# Substitutions in a minibinder against a HIT family protein

The target was a HIT family protein from Bacillales.

Target sequence: MQLEKASEKGVPLEGAGIIIPKIHRETIFDVTQEEWVATYDLLQAVKQHLDKLYEPDGYNLGWNCGEVAGQHIPHAHFHVLPRYEDELLAGKGIRYLFKGEQNKRTFRNTHNL

Starting binder sequence: MTEKEIKEYSELALLFVKEGADAVYVADPDSPILPAEFRVKEDGKIKVKELADNYIKEGDYYEIIN

Backbone model:
Amino acid sequence: MQLEKASEKGVPLEGAGIIIPKIHRETIFDVTQEEWVATYDLLQAVKQHLDKLYEPDGYNLGWNCGEVAGQHIPHAHFHVLPRYEDELLAGKGIRYLFKGEQNKRTFRNTHNL
Amino acid sequence: MTEKEIKEYSELALLFVKEGADAVYVADPDSPILPAEFRVKEDGKIKVKELADNYIKEGDYYEIIN
């Protein structure tokens, strides 16, 4: 609604979703090995499901850990983002927006060369 | 899945759906029960579908008021 000018910002990719652990874990760094194995197994099933329904041409997979990385809900969630060759941004990966000049850090307090 | 588990997972999934997720899947390392997909319909109801190897249980859907 407040995104009417956001027609250029796009529509969520068809088939996009998240995998979450049953037990509350704040990020992937708090997930147990057993929970990660369950997540891995579920990812395989989800991929087969999405392949059948949407026939995507590729996937981006990722975790947002911490508010600075865009995590708004403190419960670990593994993004599964189908990608399609007919996208305007086909070929652009998960680093595309972060490498823009506008994202250049203005202050360094750690080793970052 | 038990009815209690479905309710608990649906409440968790609803939180993520309301924050912009289109579909939510819950991973359970103790799962003798196949995972389920939680998806929001256009009328704001949540449809639950259990994922199976070769069969999808069409009759086991639950509607959750948004």

All structures and binding outcomes were computed predictions, not measurements.

## The central strand and its flanks

Swapping in F16I and Y25L was predicted to leave a far weaker binder than the starting design, which remained the incumbent. Binder F16 had nestled among target I18, I20, I73, H75 and H77, while binder Y25 had paired its backbone with target I18 and I20 and touched I19, L42 and V46. The variant could not be placed reliably, suggesting that at least one aromatic ring mattered.

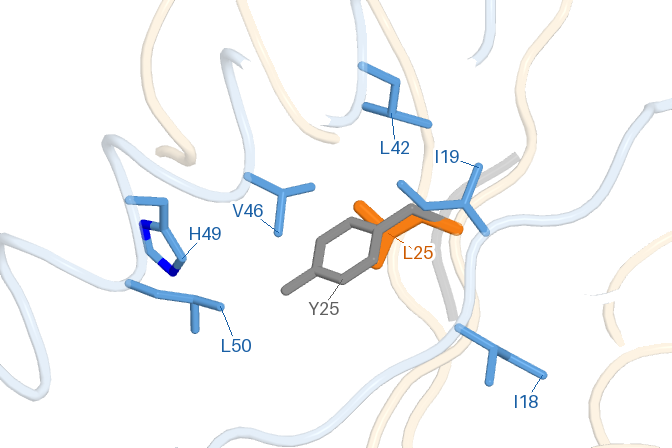
Y25L near target I18, I19, L42 and V46, with the old side chain gray, the new one orange and target residues blue. Only one of the repeated predictions is pictured each time, with dashes for its possible hydrogen bonds; only those that persist from model to model count as bonds in the text.

Calculations indicated that E5G with Y9R was roughly neutral toward complex formation, and the incumbent stayed. Binder position 5 made no stable contact either way. Arginine gave up the contact between binder Y9 and target K22, which therefore seemed dispensable here.

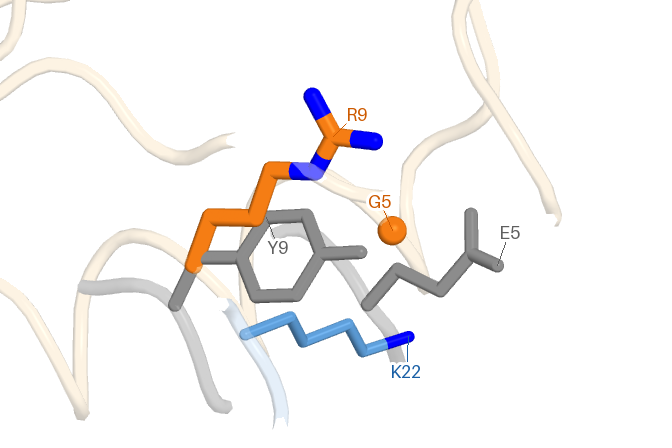
Y9R and E5G beside target K22.

A23G with D28A made predicted binding much weaker, left no dependable binding mode, and was discarded. Binder A23 had shared a backbone hydrogen bond with target I18, and binder D28 a salt bridge with target K22. Glycine may have loosened the strand, and alanine could not pair with a charge, but the two effects were not separated.

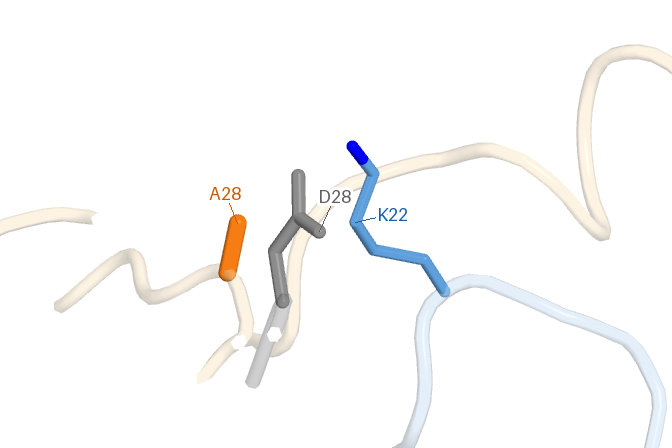
D28A beside target K22.

The P35V variant had a computed affinity similar to the incumbent's and was not retained. Valine lost the proline's contact with target L42, and the hydrogen bond from binder E37 to target H49 also disappeared. Neither interaction seemed to contribute much.

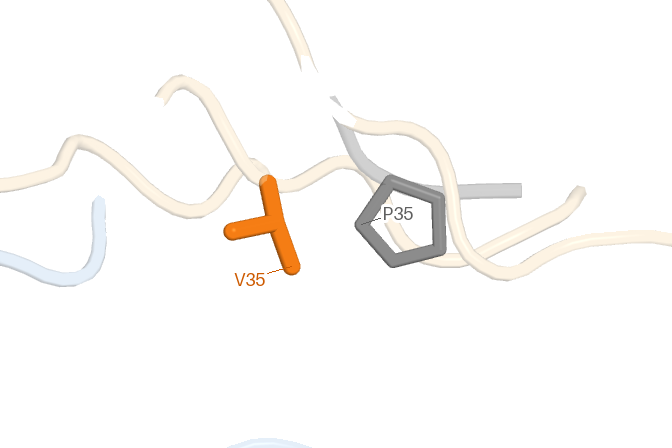
P35V, with the old binder laid onto the new pose and no target residue near enough to draw.

## The loops around the strand

Taken together, Y9L and D22Q appeared to favor binding in the model, and this variant became the incumbent. Leucine preserved the contact with target K22. Whereas binder D22 had only grazed a target loop, Q22 rested against its P12, hydrogen-bonded to the backbone of L13 and G15, and paired its own backbone with A16. Binder E5 also reached target K22, while binder E37 lost its hydrogen bond to target H49. The new loop bonds were a plausible source of the gain, although neither substitution was tested alone.

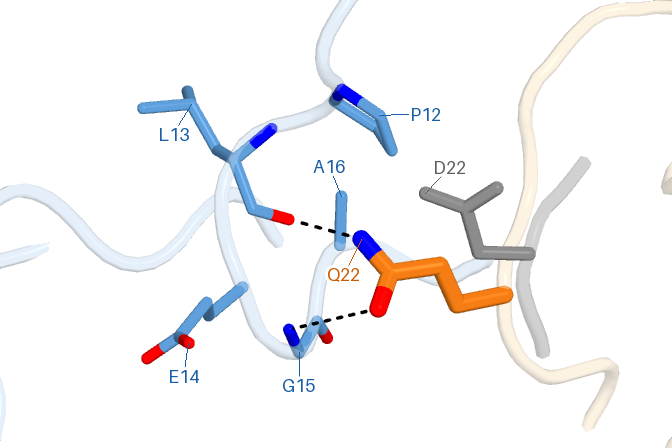
D22Q beside the target loop from P12 to A16.

The L34F variant would be expected to bind about as tightly as the incumbent, and it was not kept. Neither side chain steadily engaged the target. Binder I56 gained contacts with target A45 and H49, without evident benefit.

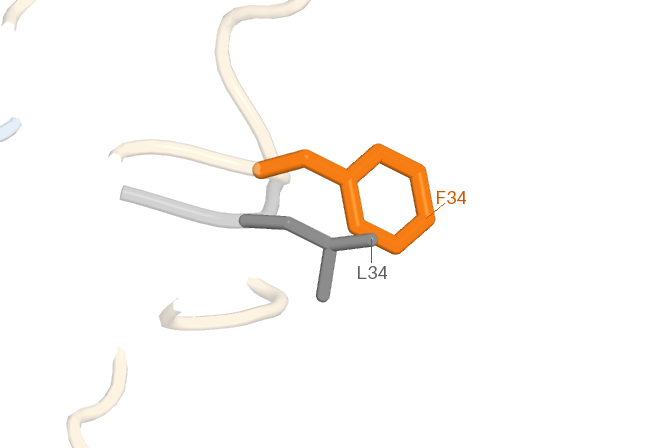
L34F, with no target residue near enough to draw.

Introducing G20Y and E37V was predicted to give a weaker binder, so both were dropped. Binder G20 had only skimmed target P12, whereas tyrosine reached target H77 and H79. Valine lost a marginal contact with target H49, and binder E19 lost a hydrogen bond to target H72. New contacts elsewhere, with target A45 and Q48, evidently did not compensate.

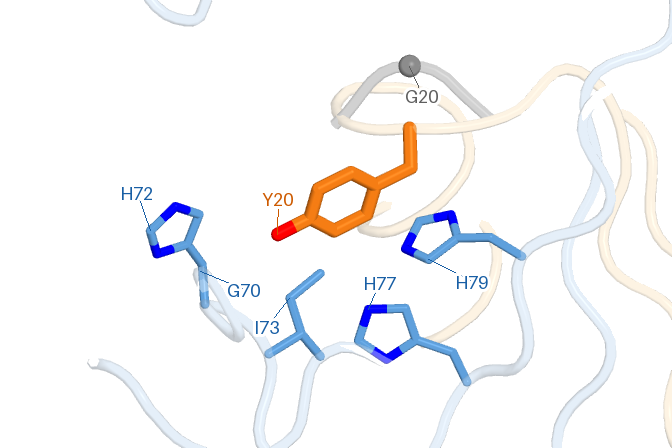
G20Y near target H72, I73, H77 and H79.

Calculations indicated that G20S strongly disfavored complex formation, and it was rejected. No reliable pose emerged, which the glycine's faint contact with target P12 did not explain. Because both variants lacking G20 fared worse, this binder loop may have needed a backbone conformation that glycine adopts most easily.

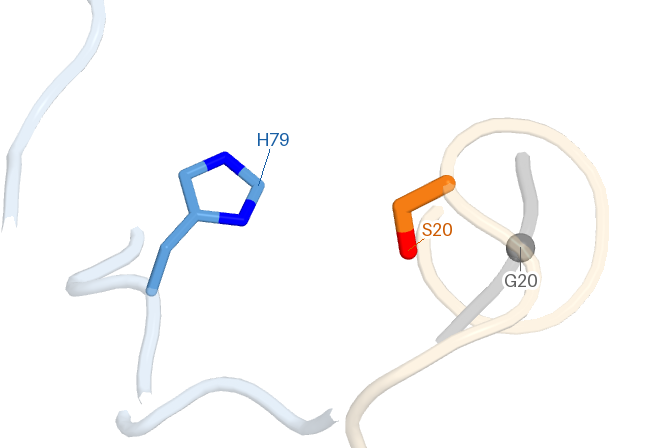
G20S laid onto the earlier design's pose, near target H79.

## The face along the target helix

E37F with Y55F made predicted binding stronger, and both were carried forward. Binder E37 had brushed target H49, and F37 made no stable contact. Binder F55, unlike the tyrosine it replaced, lay against target L42, A45, V46 and H49, while binder P35 left target L42. Removing the hydroxyl may have suited this largely nonpolar patch, although an indirect contribution from F37 could not be excluded.

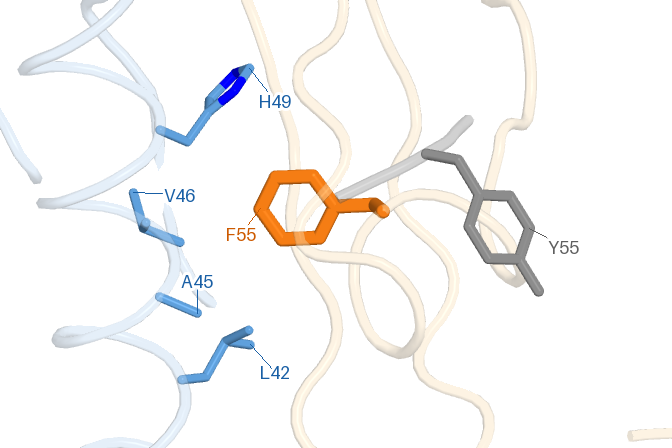
Y55F near target L42, A45, V46 and H49, with the old binder laid onto the new pose.

The variant with L15W and A27I had a far lower computed affinity than the incumbent and was set aside. Tryptophan extended a glancing contact with target I73 to cover I73 and P74. Isoleucine kept the backbone bonds to target I20 and K22 and the contact with A38, adding P21, E35, T39 and L42. These extra contacts may have reflected crowding rather than better fit.

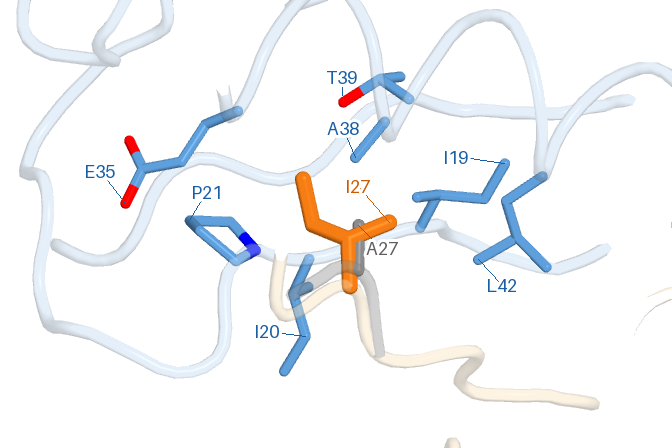
A27I among target P21, E35, A38, T39 and L42.

As a pair, A27K and F55Q appeared to disfavor modelled binding strongly and were not retained. Lysine touched target A38 and L42 but lost the alanine's backbone bonds to target I20 and K22, while glutamine abandoned the helix patch. The binder shifted, and its P29 left target E34 and A38. Both sites were probably ill suited to long polar side chains.

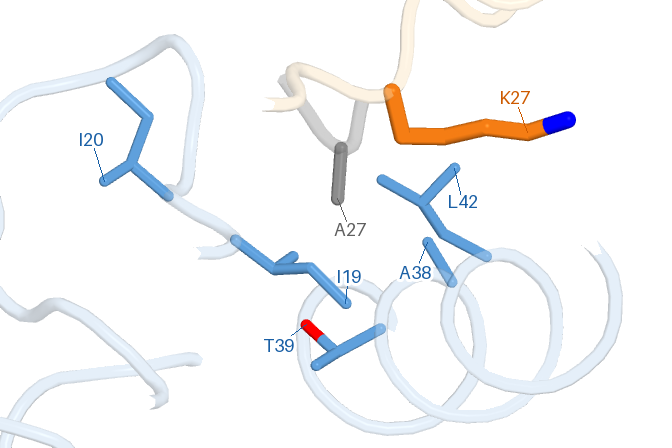
A27K near target I20, A38, T39 and L42.

One would expect the N54F variant to bind more tightly than the incumbent, which it replaced. Binder N54 had no stable partner, whereas phenylalanine lay against target H49. This lone substitution accounted for the gain, plausibly because an aromatic ring offered the histidine a broad, flat surface.

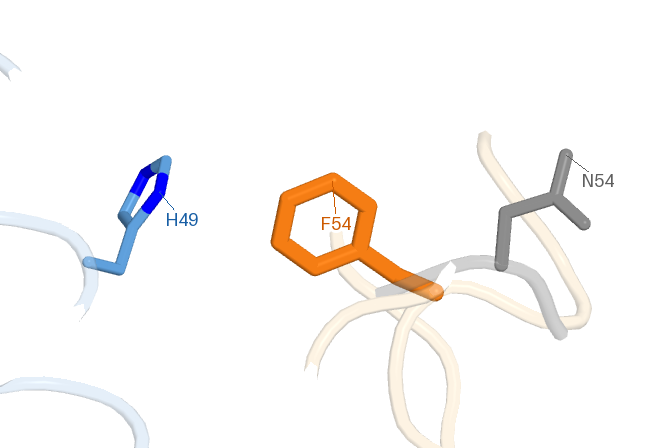
N54F beside target H49.

## The binder helix, strand and adjoining loops

Swapping in L9E and E19F was predicted to leave a much weaker binder, and the incumbent stood. Glutamate only grazed target K22, which leucine had leaned against, while binder position 19 still contacted target H72 and I73. Binder Q22 lost its backbone bond to target A16, and binder M1 left target K22. These losses may have outweighed contacts gained with target I18, L42 and H75.

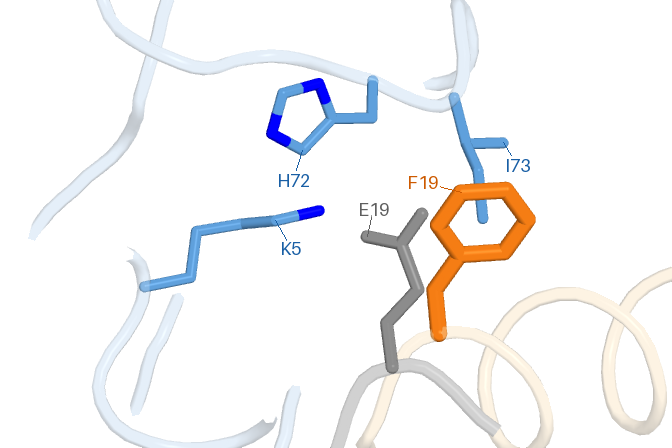
E19F near target K5, H72 and I73.

By calculation, Q22S with A27R strongly disfavored complex formation, and neither was kept. Serine scarcely reached target P12 and A16 and lacked the glutamine's backbone bond. Arginine lost the backbone bonds to target I20 and K22, and binder P29 left target E34 and E35. The pairing thus seemed to fray at both ends of the strand.

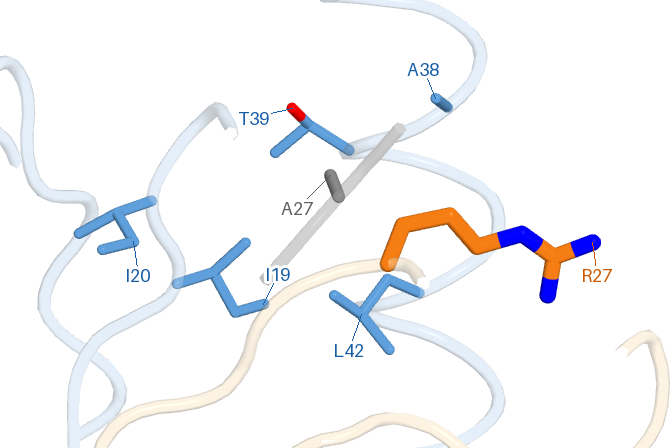
A27R near target I20, A38, T39 and L42.

L34F with K41R made predicted binding far weaker and was discarded. Binder position 41 had no stable contact either way. Unlike in the earlier, neutral test of L34F, binder L34 now touched target L42, and phenylalanine lost that contact. Binder F55 also left target L42, although binder Y25 and P35 reached it. The cost of L34F may therefore have depended on its background, but K41R could also have contributed.

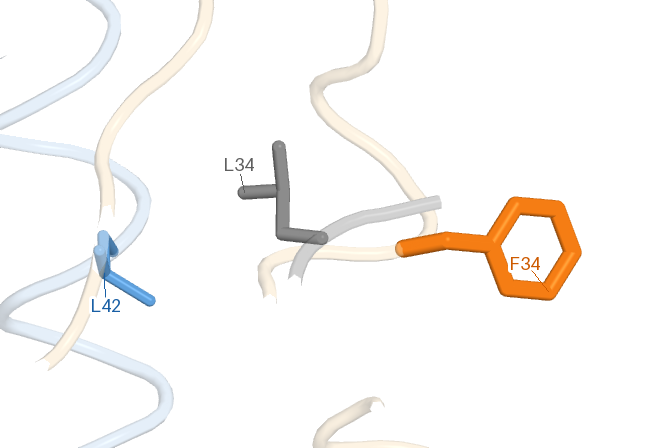
L34F beside target L42.

With E5K and A27I, computed affinity was far below that of the incumbent, which stayed. Lysine traded a salt bridge with target K22 for a backbone hydrogen bond and close contact between like charges. Isoleucine again kept the strand pairing and added target P21 and L42, while binder P29 left target A38 and binder E19 left target H72. Charge reversal, crowding or both may have been responsible.

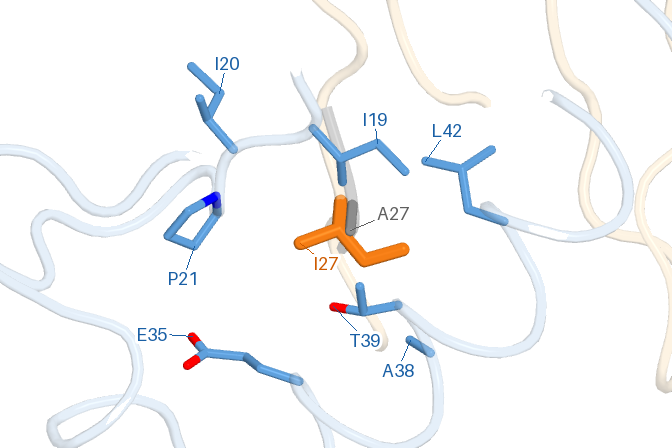
A27I near target P21, A38, T39 and L42.

Taken together, L12A and V24A appeared to disfavor binding greatly in the model and were dropped. Both positions lost target I20. Binder A12 hardly reached target H75, although binder A24 still touched target I18, and contacts with target D41 and H49 vanished elsewhere. The shorter side chains probably hollowed out the hydrophobic core of the interface.

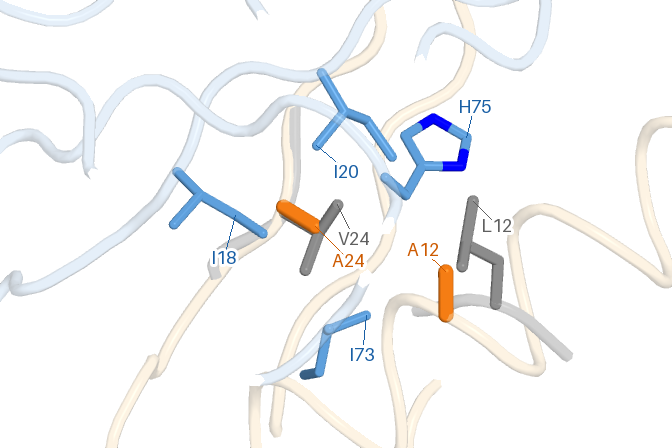
V24A and L12A near target I18, I20, I73 and H75.

The variant with L12K and V26T would be expected to bind far more weakly than the incumbent and was rejected. Binder L12 had covered target I20 and H75, and binder V26 had covered target I20 and K22. No trustworthy pose was found, possibly because burying a charge or a hydroxyl beside target I20 was costly.

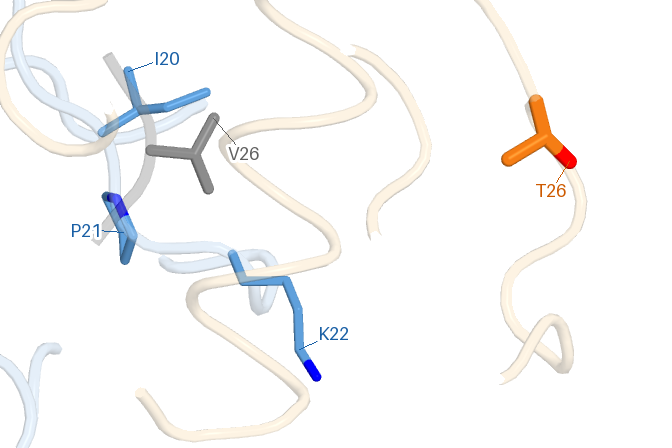
V26T laid onto the earlier design's pose, near target I20, P21 and K22.

## The interface as a whole

The best design carried Y9L, D22Q, E37F, N54F and Y55F and was predicted to bind far better than the start.

Final binder sequence: MTEKEIKELSELALLFVKEGAQAVYVADPDSPILPAFFRVKEDGKIKVKELADFFIKEGDYYEIIN

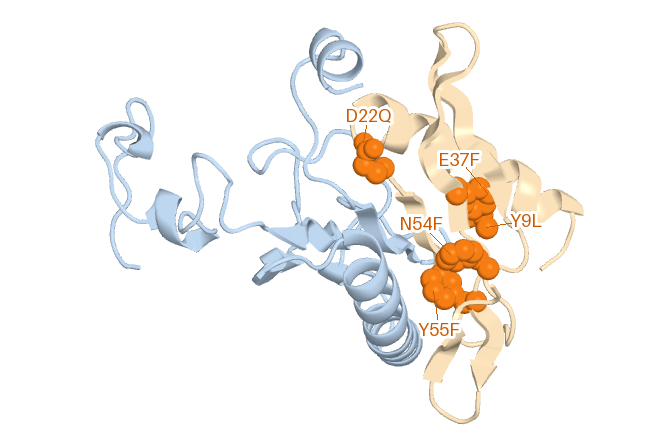
The final complex, with the target pale blue, the binder pale orange and side chains that differ from the start as orange spheres.

The predictions favored a binder strand, A23 to A27, paired with the target backbone from I18 to K22. Around it, they favored hydrophobic binder residues L12, F16, V24, Y25 and V26 over target I18 to I20, and acidic binder residues E5 and D28 beside target K22. At the edges, the preferred design placed Q22 against the target loop from P12 to A16, L34 against target L42, and phenylalanines at 54 and 55 along the target helix from L42 to H49.

The predictions disfavored replacing binder G20, shrinking the core side chains or making them polar, and enlarging binder A27, where every variant with isoleucine, lysine or arginine fared far worse. Most of these preferences were inferred from paired substitutions. The most direct support was for glycine at binder position 20 and phenylalanine at 54.